Engineer: The target is a bacterial DUF4242 domain-containing protein: MKNFMVTHTLKSDEAMDAPFQALETMSEADIRGAMKNEKASFQMQWNAGKADKVMFCWWKAESPEAIVETLGDMAQLFDNDIREMPNVYDFKD

The starting antibody Fv, numbered sequentially along each chain, is: VH: EVQLVQSGAEVKKPGSSVKVSCKASGYTNRYSFTSWVRQAPGQGLEWMGEIFHLLDATYYAQKFQGRVTITADESTSTAYMELSSLRSEDTAVYYCARKTLWYGALDYWGQGTLVTVSS VL: NFMLTQPHSVSESPGKTVTISCTRSSGSISSASLQWYQQRPGSAPTTVIYRGKNRASGVPDRFSGSIDSSSNSASLTISGLKTEDEADYYCQSYDYTLKVGVFGGGTKLTVL

Predicted complex (target, then binder):
């Protein structure tokens, strides 16, 4: 498993509500279970809210393709920039 | 209640076209896909294509590329699948089904539309 | 795109356990995009398992799904077989690069 940073940029204003509508129909357990499998595991997301069309996501995965597969149809709503992050410097307390 | 209701059975001649309708009710169609799957007599399920209603984006199996056209009318919540240049091998039950953004599962299916192609 | 291969048929006695396999021809299989459907004669299919392991609403817990990465396959396991389980079963996935769906060839389950 490698570390990846994924930057999601919503493709259009028409796509803005779809990710939030999808998440509103799911329990927390369903959301957590959907974001991990044998090839990829979602770790953390940062976003500035719905008005900001950009989200930053930390994934552990075998490959970029595994991340796209795990996102499934949701990936179509975004331009996805997937970067492997082999270097990590942890300054948290 | 989620429902998908398809148009009735059709008998067609080789070389003609068929257009099957699929009317959705009981859910917000805009954020979902309508997929088309066929099943020839005694055979398995065969994925044909789908439309993502939000983006009006269509996707087709390579086998049907150039012969199948999937469209939708948002005002009537109805999707359409048109298959052209019909051959006897196209005799099948044609299903529409809903897929949400969520799981990739076809969770609700129409009743099926039998299309018979014979001379 | 890839193919999904299933055995043509399987059979087992009531009360026993059966496993139906689904092998992916290329690329790694995963639970992210792996569904199972049940189809009874004359009816539309219904969802049994989605995302490899999750039971659809109303599906008894004697139905379970699993992934075996070493054999590049998925399995549908039905324990405590009942005569009403006699049906055709299809695995299904998506190729998210080509954005197309793929069905397995189907497996006829006979309960004898």
């Amino acid at each position: 498993m490698k570390n990846f940073m994924v930057t999601h940029t919503l493709k259009s204003d028409e796509a803005m509500d779809a990710p939030f509508q999808a998440l509103e129909t799911m329990s927390e357990a369903d959301i957590r279970g959907a974001m991990k499998n044998e090839k990829a595991s979602f770790q953390m997301q940062w976003n500035a809210g719905k008005a900001d069309k950009v989200m930053f996501c930390w994934w552990k995965a075998e490959s970029p393709e595994a991340i796209v597969e795990t996102l499934g149809d949701m990936a179509q709503l975004f331009d996805n920039d997937i970067r492997e992050m082999p270097n990590v410097y942890d300054f948290k307390d | 209640e989620v429902q998908l209701v398809q148009s009735g059975a059709e008998v067609k001649k080789p070389g003609s076209s068929v257009k099957v309708s699929c009317k959705a009710s009981g859910y917000t169609n805009r954020y979902s896909f309508t997929s088309w799957v066929r099943q020839a007599p005694g055979q398995g399920l065969e994925w044909m294509g789908e439309i993502f209603h939000l983006l009006d984006a269509t996707y087709y199996a390579q086998k049907f590329q150039g012969r199948v056209t999937i469209t939708a009318d948002e005002s009537t919540s109805t999707a359409y699948m048109e298959l052209s240049s019909l051959r006897s091998e196209d005799t099948a039950v044609y299903y529409c089904a809903r897929k949400t953004l969520w799981y990739g599962a076809l969770d609700y299916w129409g009743q099926g539309t039998l299309v018979t192609v014979s001379s | 795109n890839f193919m999904l291969t299933q055995p043509h048929s399987v059979s087992e006695s009531p009360g026993k356990t059966v496993t139906i396999s689904c092998t992916r021809s290329s690329g790694s299989i995963s639970s992210a995009s792996l569904q199972w459907y049940q189809q009874r004669p004359g009816s539309a299919p219904t969802t049994v398992i989605y995302r490899g392991k999750n039971r659809a609403s109303g599906v008894p817990d004697r139905f379970s799904g699993s992934i075996d990465s070493s054999s590049n396959s998925a399995s549908l396991t039905i324990s405590g077989l009942k005569t009403e389980d006699e049906a055709d079963y299809y695995c299904q996935s998506y190729d998210y690069t080509l954005k197309v769906g793929v069905f397995g060839g189907g497996t006829k389950l006979t309960v004898l």

All structures and binding outcomes here are computed predictions, not measurements.

What does light S28->E + Y96->K do?

Analyst: It ranks lower, and the antibody sits differently. In CDR-L1, light E28 loses serine's backbone hydrogen bond to target K39. In CDR-L3, light Y96 lies against target E69, G72 and D73, whereas the lysine pairs with target E24. Either replacement could drive the shift.

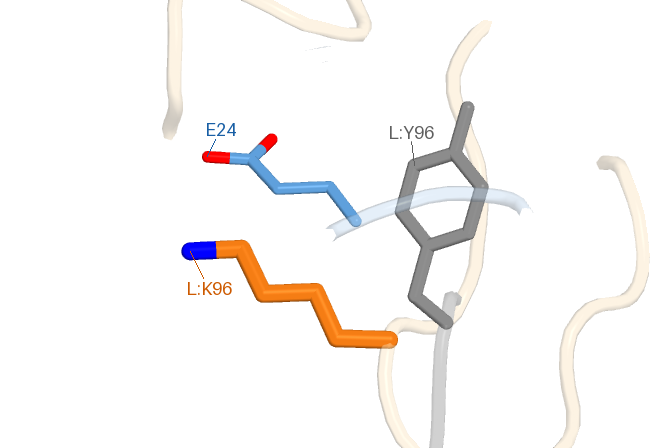
Light Y96->K near target E24, with the old binder overlaid on the new pose (old side chain gray, new orange, target blue). Here and below, any dashes link polar atoms that lie close in one sampled model; the discussion ignores those that don't recur across predictions.

Engineer: And heavy Y31->T + light S28->A + light S31->R?

Analyst: The modelled interface deteriorates sharply. Heavy T31, in CDR-H1, keeps target A18 but loses the ring's contact with Q21. Light A28 touches target K39 without hydrogen bonding, and light R31 trades bonds to target E38 for the backbone of G33 and K36.

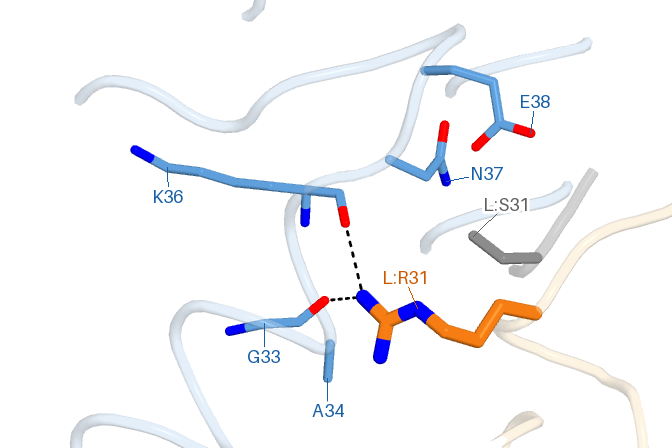
Light S31->R with target G33, A34, K36, N37 and E38.

Engineer: What about heavy K99->D + heavy W102->M + light A32->N?

Analyst: It ranks far lower, with no reliable placement to show new contacts. Originally, heavy K99 and W102 in CDR-H3 meet target D73 and M26 respectively, and light A32 touches target E69. Turning lysine's salt bridge into an encounter between acids plausibly hurts, though this step cannot isolate that.

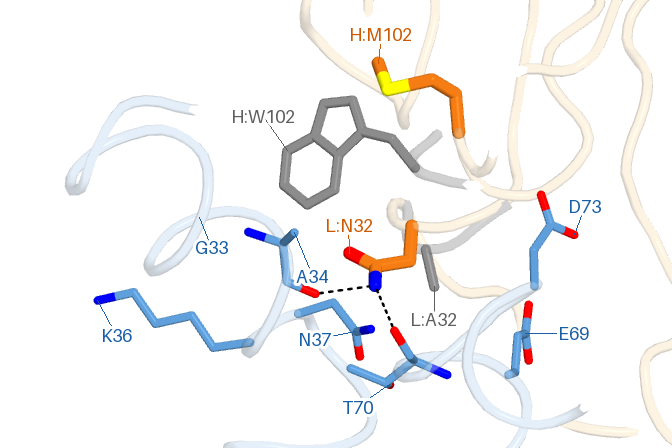
Heavy W102->M + light A32->N, with target residues including A34, E69 and D73.

Engineer: How does heavy W102->P + light S31->N fare?

Analyst: It underperforms badly in silico, again with an uncertain pose. The replacements remove the tryptophan resting on target M26 and the serine bonded to target E38. Proline may also distort CDR-H3.

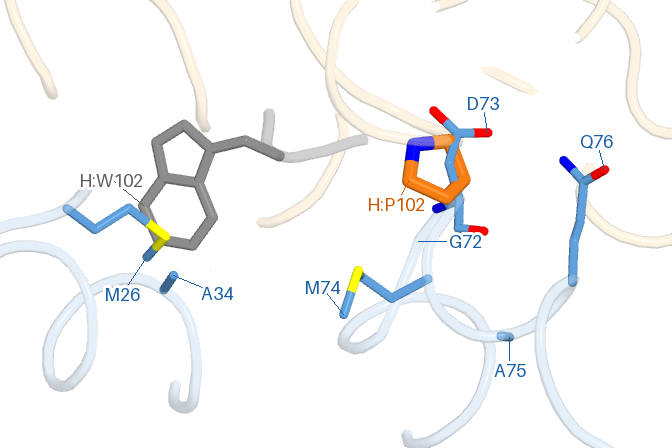
Heavy W102->P overlaid on the earlier pose, with target residues including M26, D73 and M74.

Engineer: What happens with heavy Y31->F + light Y94->K + light T97->I?

Analyst: The modelled interface improves, making this the template for further replacements. In CDR-L3, light K94 forms a salt bridge to target D73, where tyrosine makes no lasting contact. Heavy F31 retains target A18 and Q21 without the hydroxyl, and light 97 stays unengaged. The charge pair is a likely contributor, though light Y50 and R51 also gain hydrogen bonds to target D30.

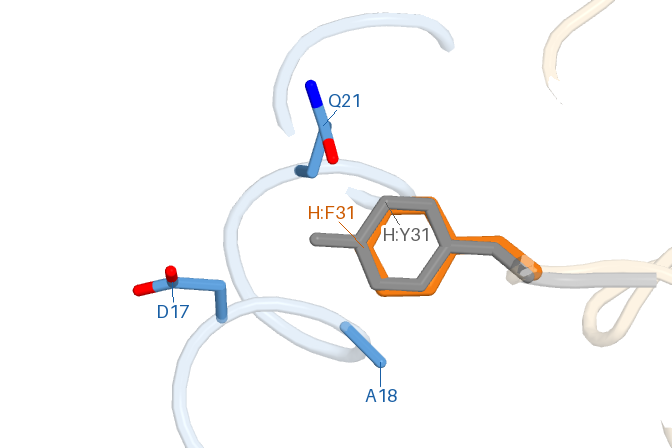
Heavy Y31->F with target D17, A18 and Q21.

Engineer: And heavy F52->D + light S28->R + light A32->Y?

Analyst: That is predicted to diminish binding greatly. In CDR-H2, heavy D52 exchanges hydrophobic contact with target L77 for a hydrogen bond to Q76. Light R28 adds a salt bridge to target E62, and light Y32 extends from target E69 to T70 and G72. However, light R24 and S33 lose their polar links to that glutamate, perhaps through crowding.

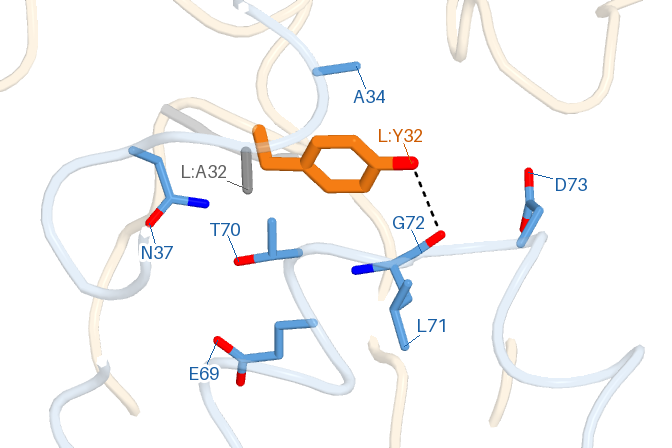
Light A32->Y, with target residues including E69, T70 and G72.

Engineer: What does heavy F33->I + L101->I give?

Analyst: It outperforms the template in silico and takes its place. Heavy I33, in CDR-H1, keeps target D73 but lets go of Q76. Heavy I101, in CDR-H3, touches target D73, M74 and L77 just as leucine does. Elsewhere, heavy R30 gains a salt bridge to target E14 while light R51 loses one to target D30, so the contacts offer no clear cause.

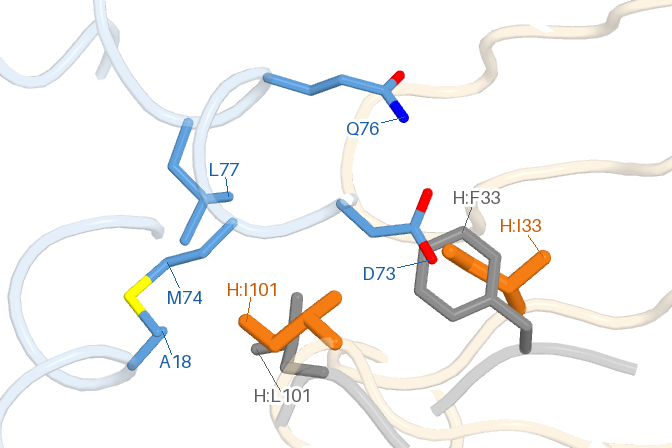
Heavy F33->I + L101->I with target A18, D73, M74, Q76 and L77.

Engineer: How about light S31->N + Y50->F?

Analyst: This step ranks lower. Light N31 preserves the hydrogen bonds to target E38, and framework position light 50 only grazes target D30 with either ring. Light R24 loses its salt bridge to target E69, so the cost may be indirect.

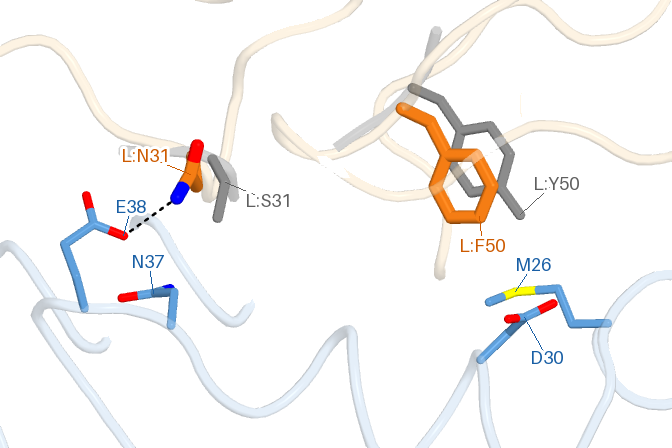
Light S31->N + Y50->F with target M26, D30, N37 and E38.

Engineer: And heavy L55->F + light K99->N + light G101->A?

Analyst: The ranking is about level, so the template stays. Heavy 55, in CDR-H2, moves from target Q76 to K11 and L77. In CDR-L3, light N99 gains a hydrogen bond to target Q76, while light 101 remains unengaged. These exchanges seem to balance.

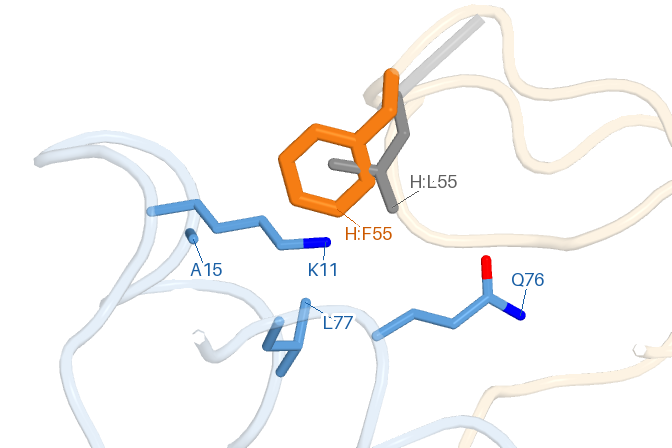
Heavy L55->F with target K11, A15, Q76 and L77.

Engineer: What does heavy I33->A do alone?

Analyst: It roughly ties in silico and is not kept. Alanine loses isoleucine's contact with target D73, while heavy W102 picks up target A18 and T25. Bulk at heavy 33 appears dispensable.

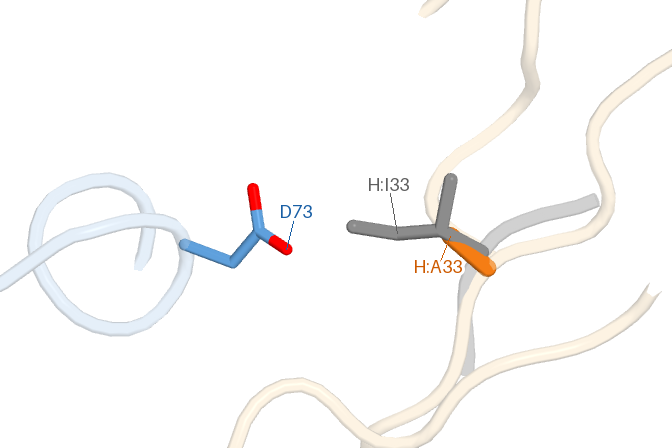
Heavy I33->A with target D73.

Engineer: And heavy G104->S?

Analyst: It is predicted to boost binding and becomes the template. Neither residue at this CDR-H3 position holds a target contact. Nearby, however, heavy W102 gains target A18, and heavy Y103 hydrogen bonds to the backbone of target T25. Serine is less flexible than glycine and may steady the loop.

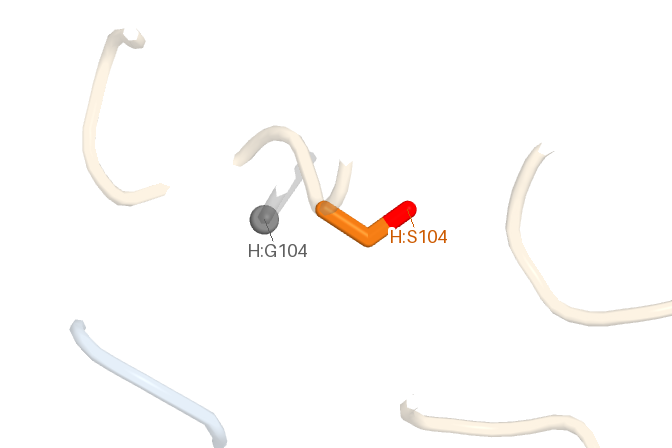
Heavy G104->S, with no target residue near enough to draw.

Engineer: What about heavy S32->Y?

Analyst: The modelled interface deteriorates. This CDR-H1 position engages the target neither before nor after, yet heavy I101 loses target L77 and heavy W102 loses target A18 and Q21. Although heavy I101 gains other contacts, the large ring may push CDR-H3 out of its favored position.

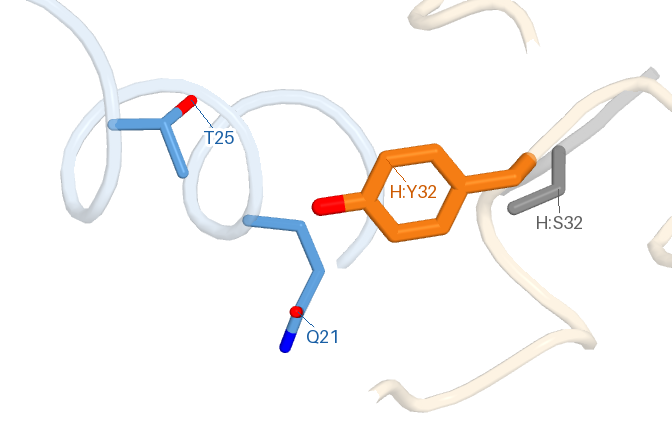
Heavy S32->Y with target Q21 and T25.

Engineer: How does light K94->D compare?

Analyst: It underperforms in silico. The salt bridge to target D73 becomes a close approach of negative charges, and heavy CDR-H3 loses contacts too. As a lone replacement, it supports a preference for positive over negative charge here.

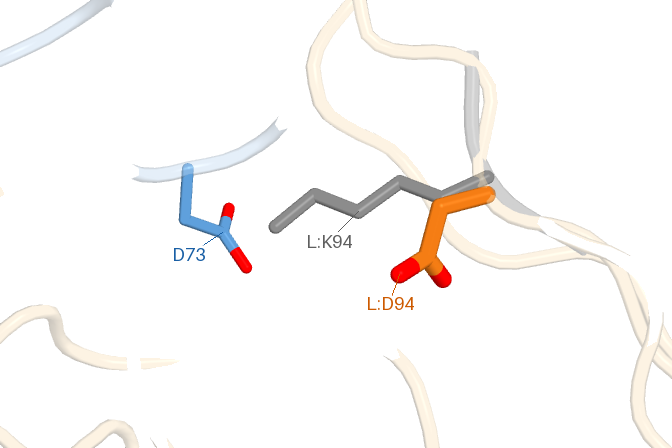
Light K94->D with target D73.

Engineer: And heavy F31->Y + I101->L + Y103->L?

Analyst: That combination ranks lower. Heavy Y31 keeps target D17, A18 and Q21, but heavy L101 retains only target M74, losing D73 and L77. Heavy L103 still touches target M26 but lacks the hydroxyl to bond with the T25 backbone. The CDR-H3 losses could explain the drop, though no replacement is isolated.

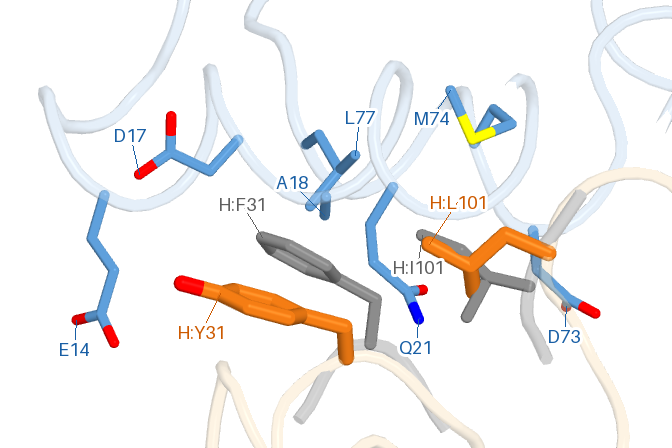
Heavy F31->Y + I101->L, with target residues including A18, Q21, M74 and L77.

Engineer: What comes of heavy F52->E?

Analyst: Predicted binding is essentially unchanged, and the template stays. Glutamate keeps target Q76 but loses L77, which heavy L54 now covers, possibly compensating. The ring therefore seems optional, and its loss alone may not explain the earlier drop involving heavy F52->D.

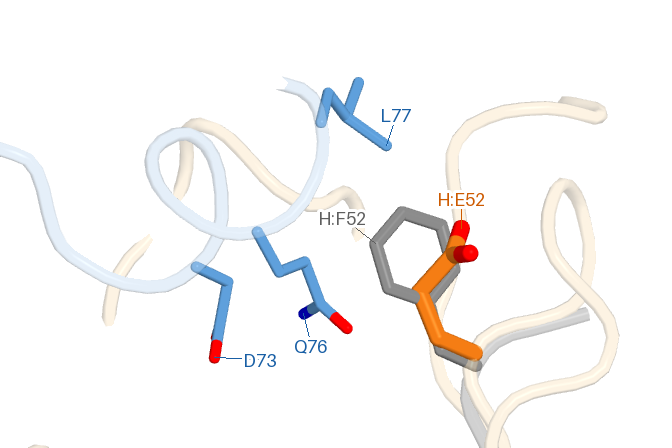
Heavy F52->E with target D73, Q76 and L77.

Engineer: Which design is best overall?

Analyst: The template carrying heavy Y31->F + F33->I + L101->I + G104->S and light Y94->K + T97->I. It ranks far higher than the start, with a confidently predicted interface: VH: EVQLVQSGAEVKKPGSSVKVSCKASGYTNRFSITSWVRQAPGQGLEWMGEIFHLLDATYYAQKFQGRVTITADESTSTAYMELSSLRSEDTAVYYCARKTIWYSALDYWGQGTLVTVSS VL: NFMLTQPHSVSESPGKTVTISCTRSSGSISSASLQWYQQRPGSAPTTVIYRGKNRASGVPDRFSGSIDSSSNSASLTISGLKTEDEADYYCQSKDYILKVGVFGGGTKLTVL

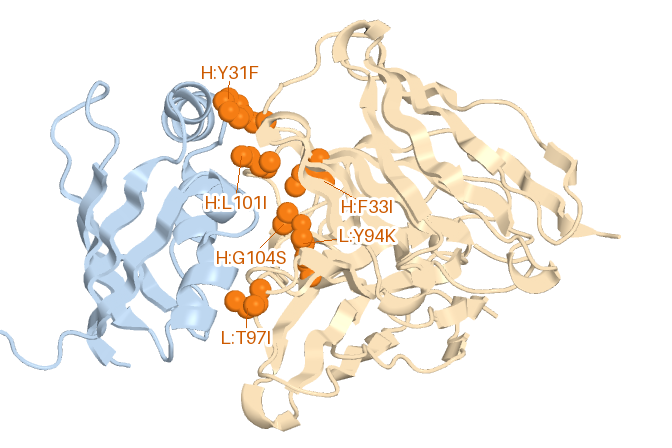
The whole final complex, target pale blue and binder pale orange, with side chains that differ from the start as orange spheres.

Engineer: What does this target want from a binder?

Analyst: The predictions favor positive charges facing its acids: light K94 and heavy K99 at target D73, and light R24, R51 and K53 at target E69, D30 and E38 respectively.

They also favor hydrophobic and aromatic side chains against its helices. Heavy F31 covers target A18 and Q21, heavy I101 meets target M74 and L77, heavy W102 and Y103 surround target T25 and M26, and light Y96 spans target E69 to D73. Serines at light 28 and 31 supply hydrogen bonds to target K39 and E38, while serine at heavy 104 seems to help indirectly. Heavy 33, 52 and 55 tolerate some variation.

The predictions argue against an acid at light 94 or a bulky ring at heavy 32. Combinations that replace heavy K99, heavy W102, light S31 or light Y96, or enlarge light A32, also rank lower, although each replacement's share remains uncertain.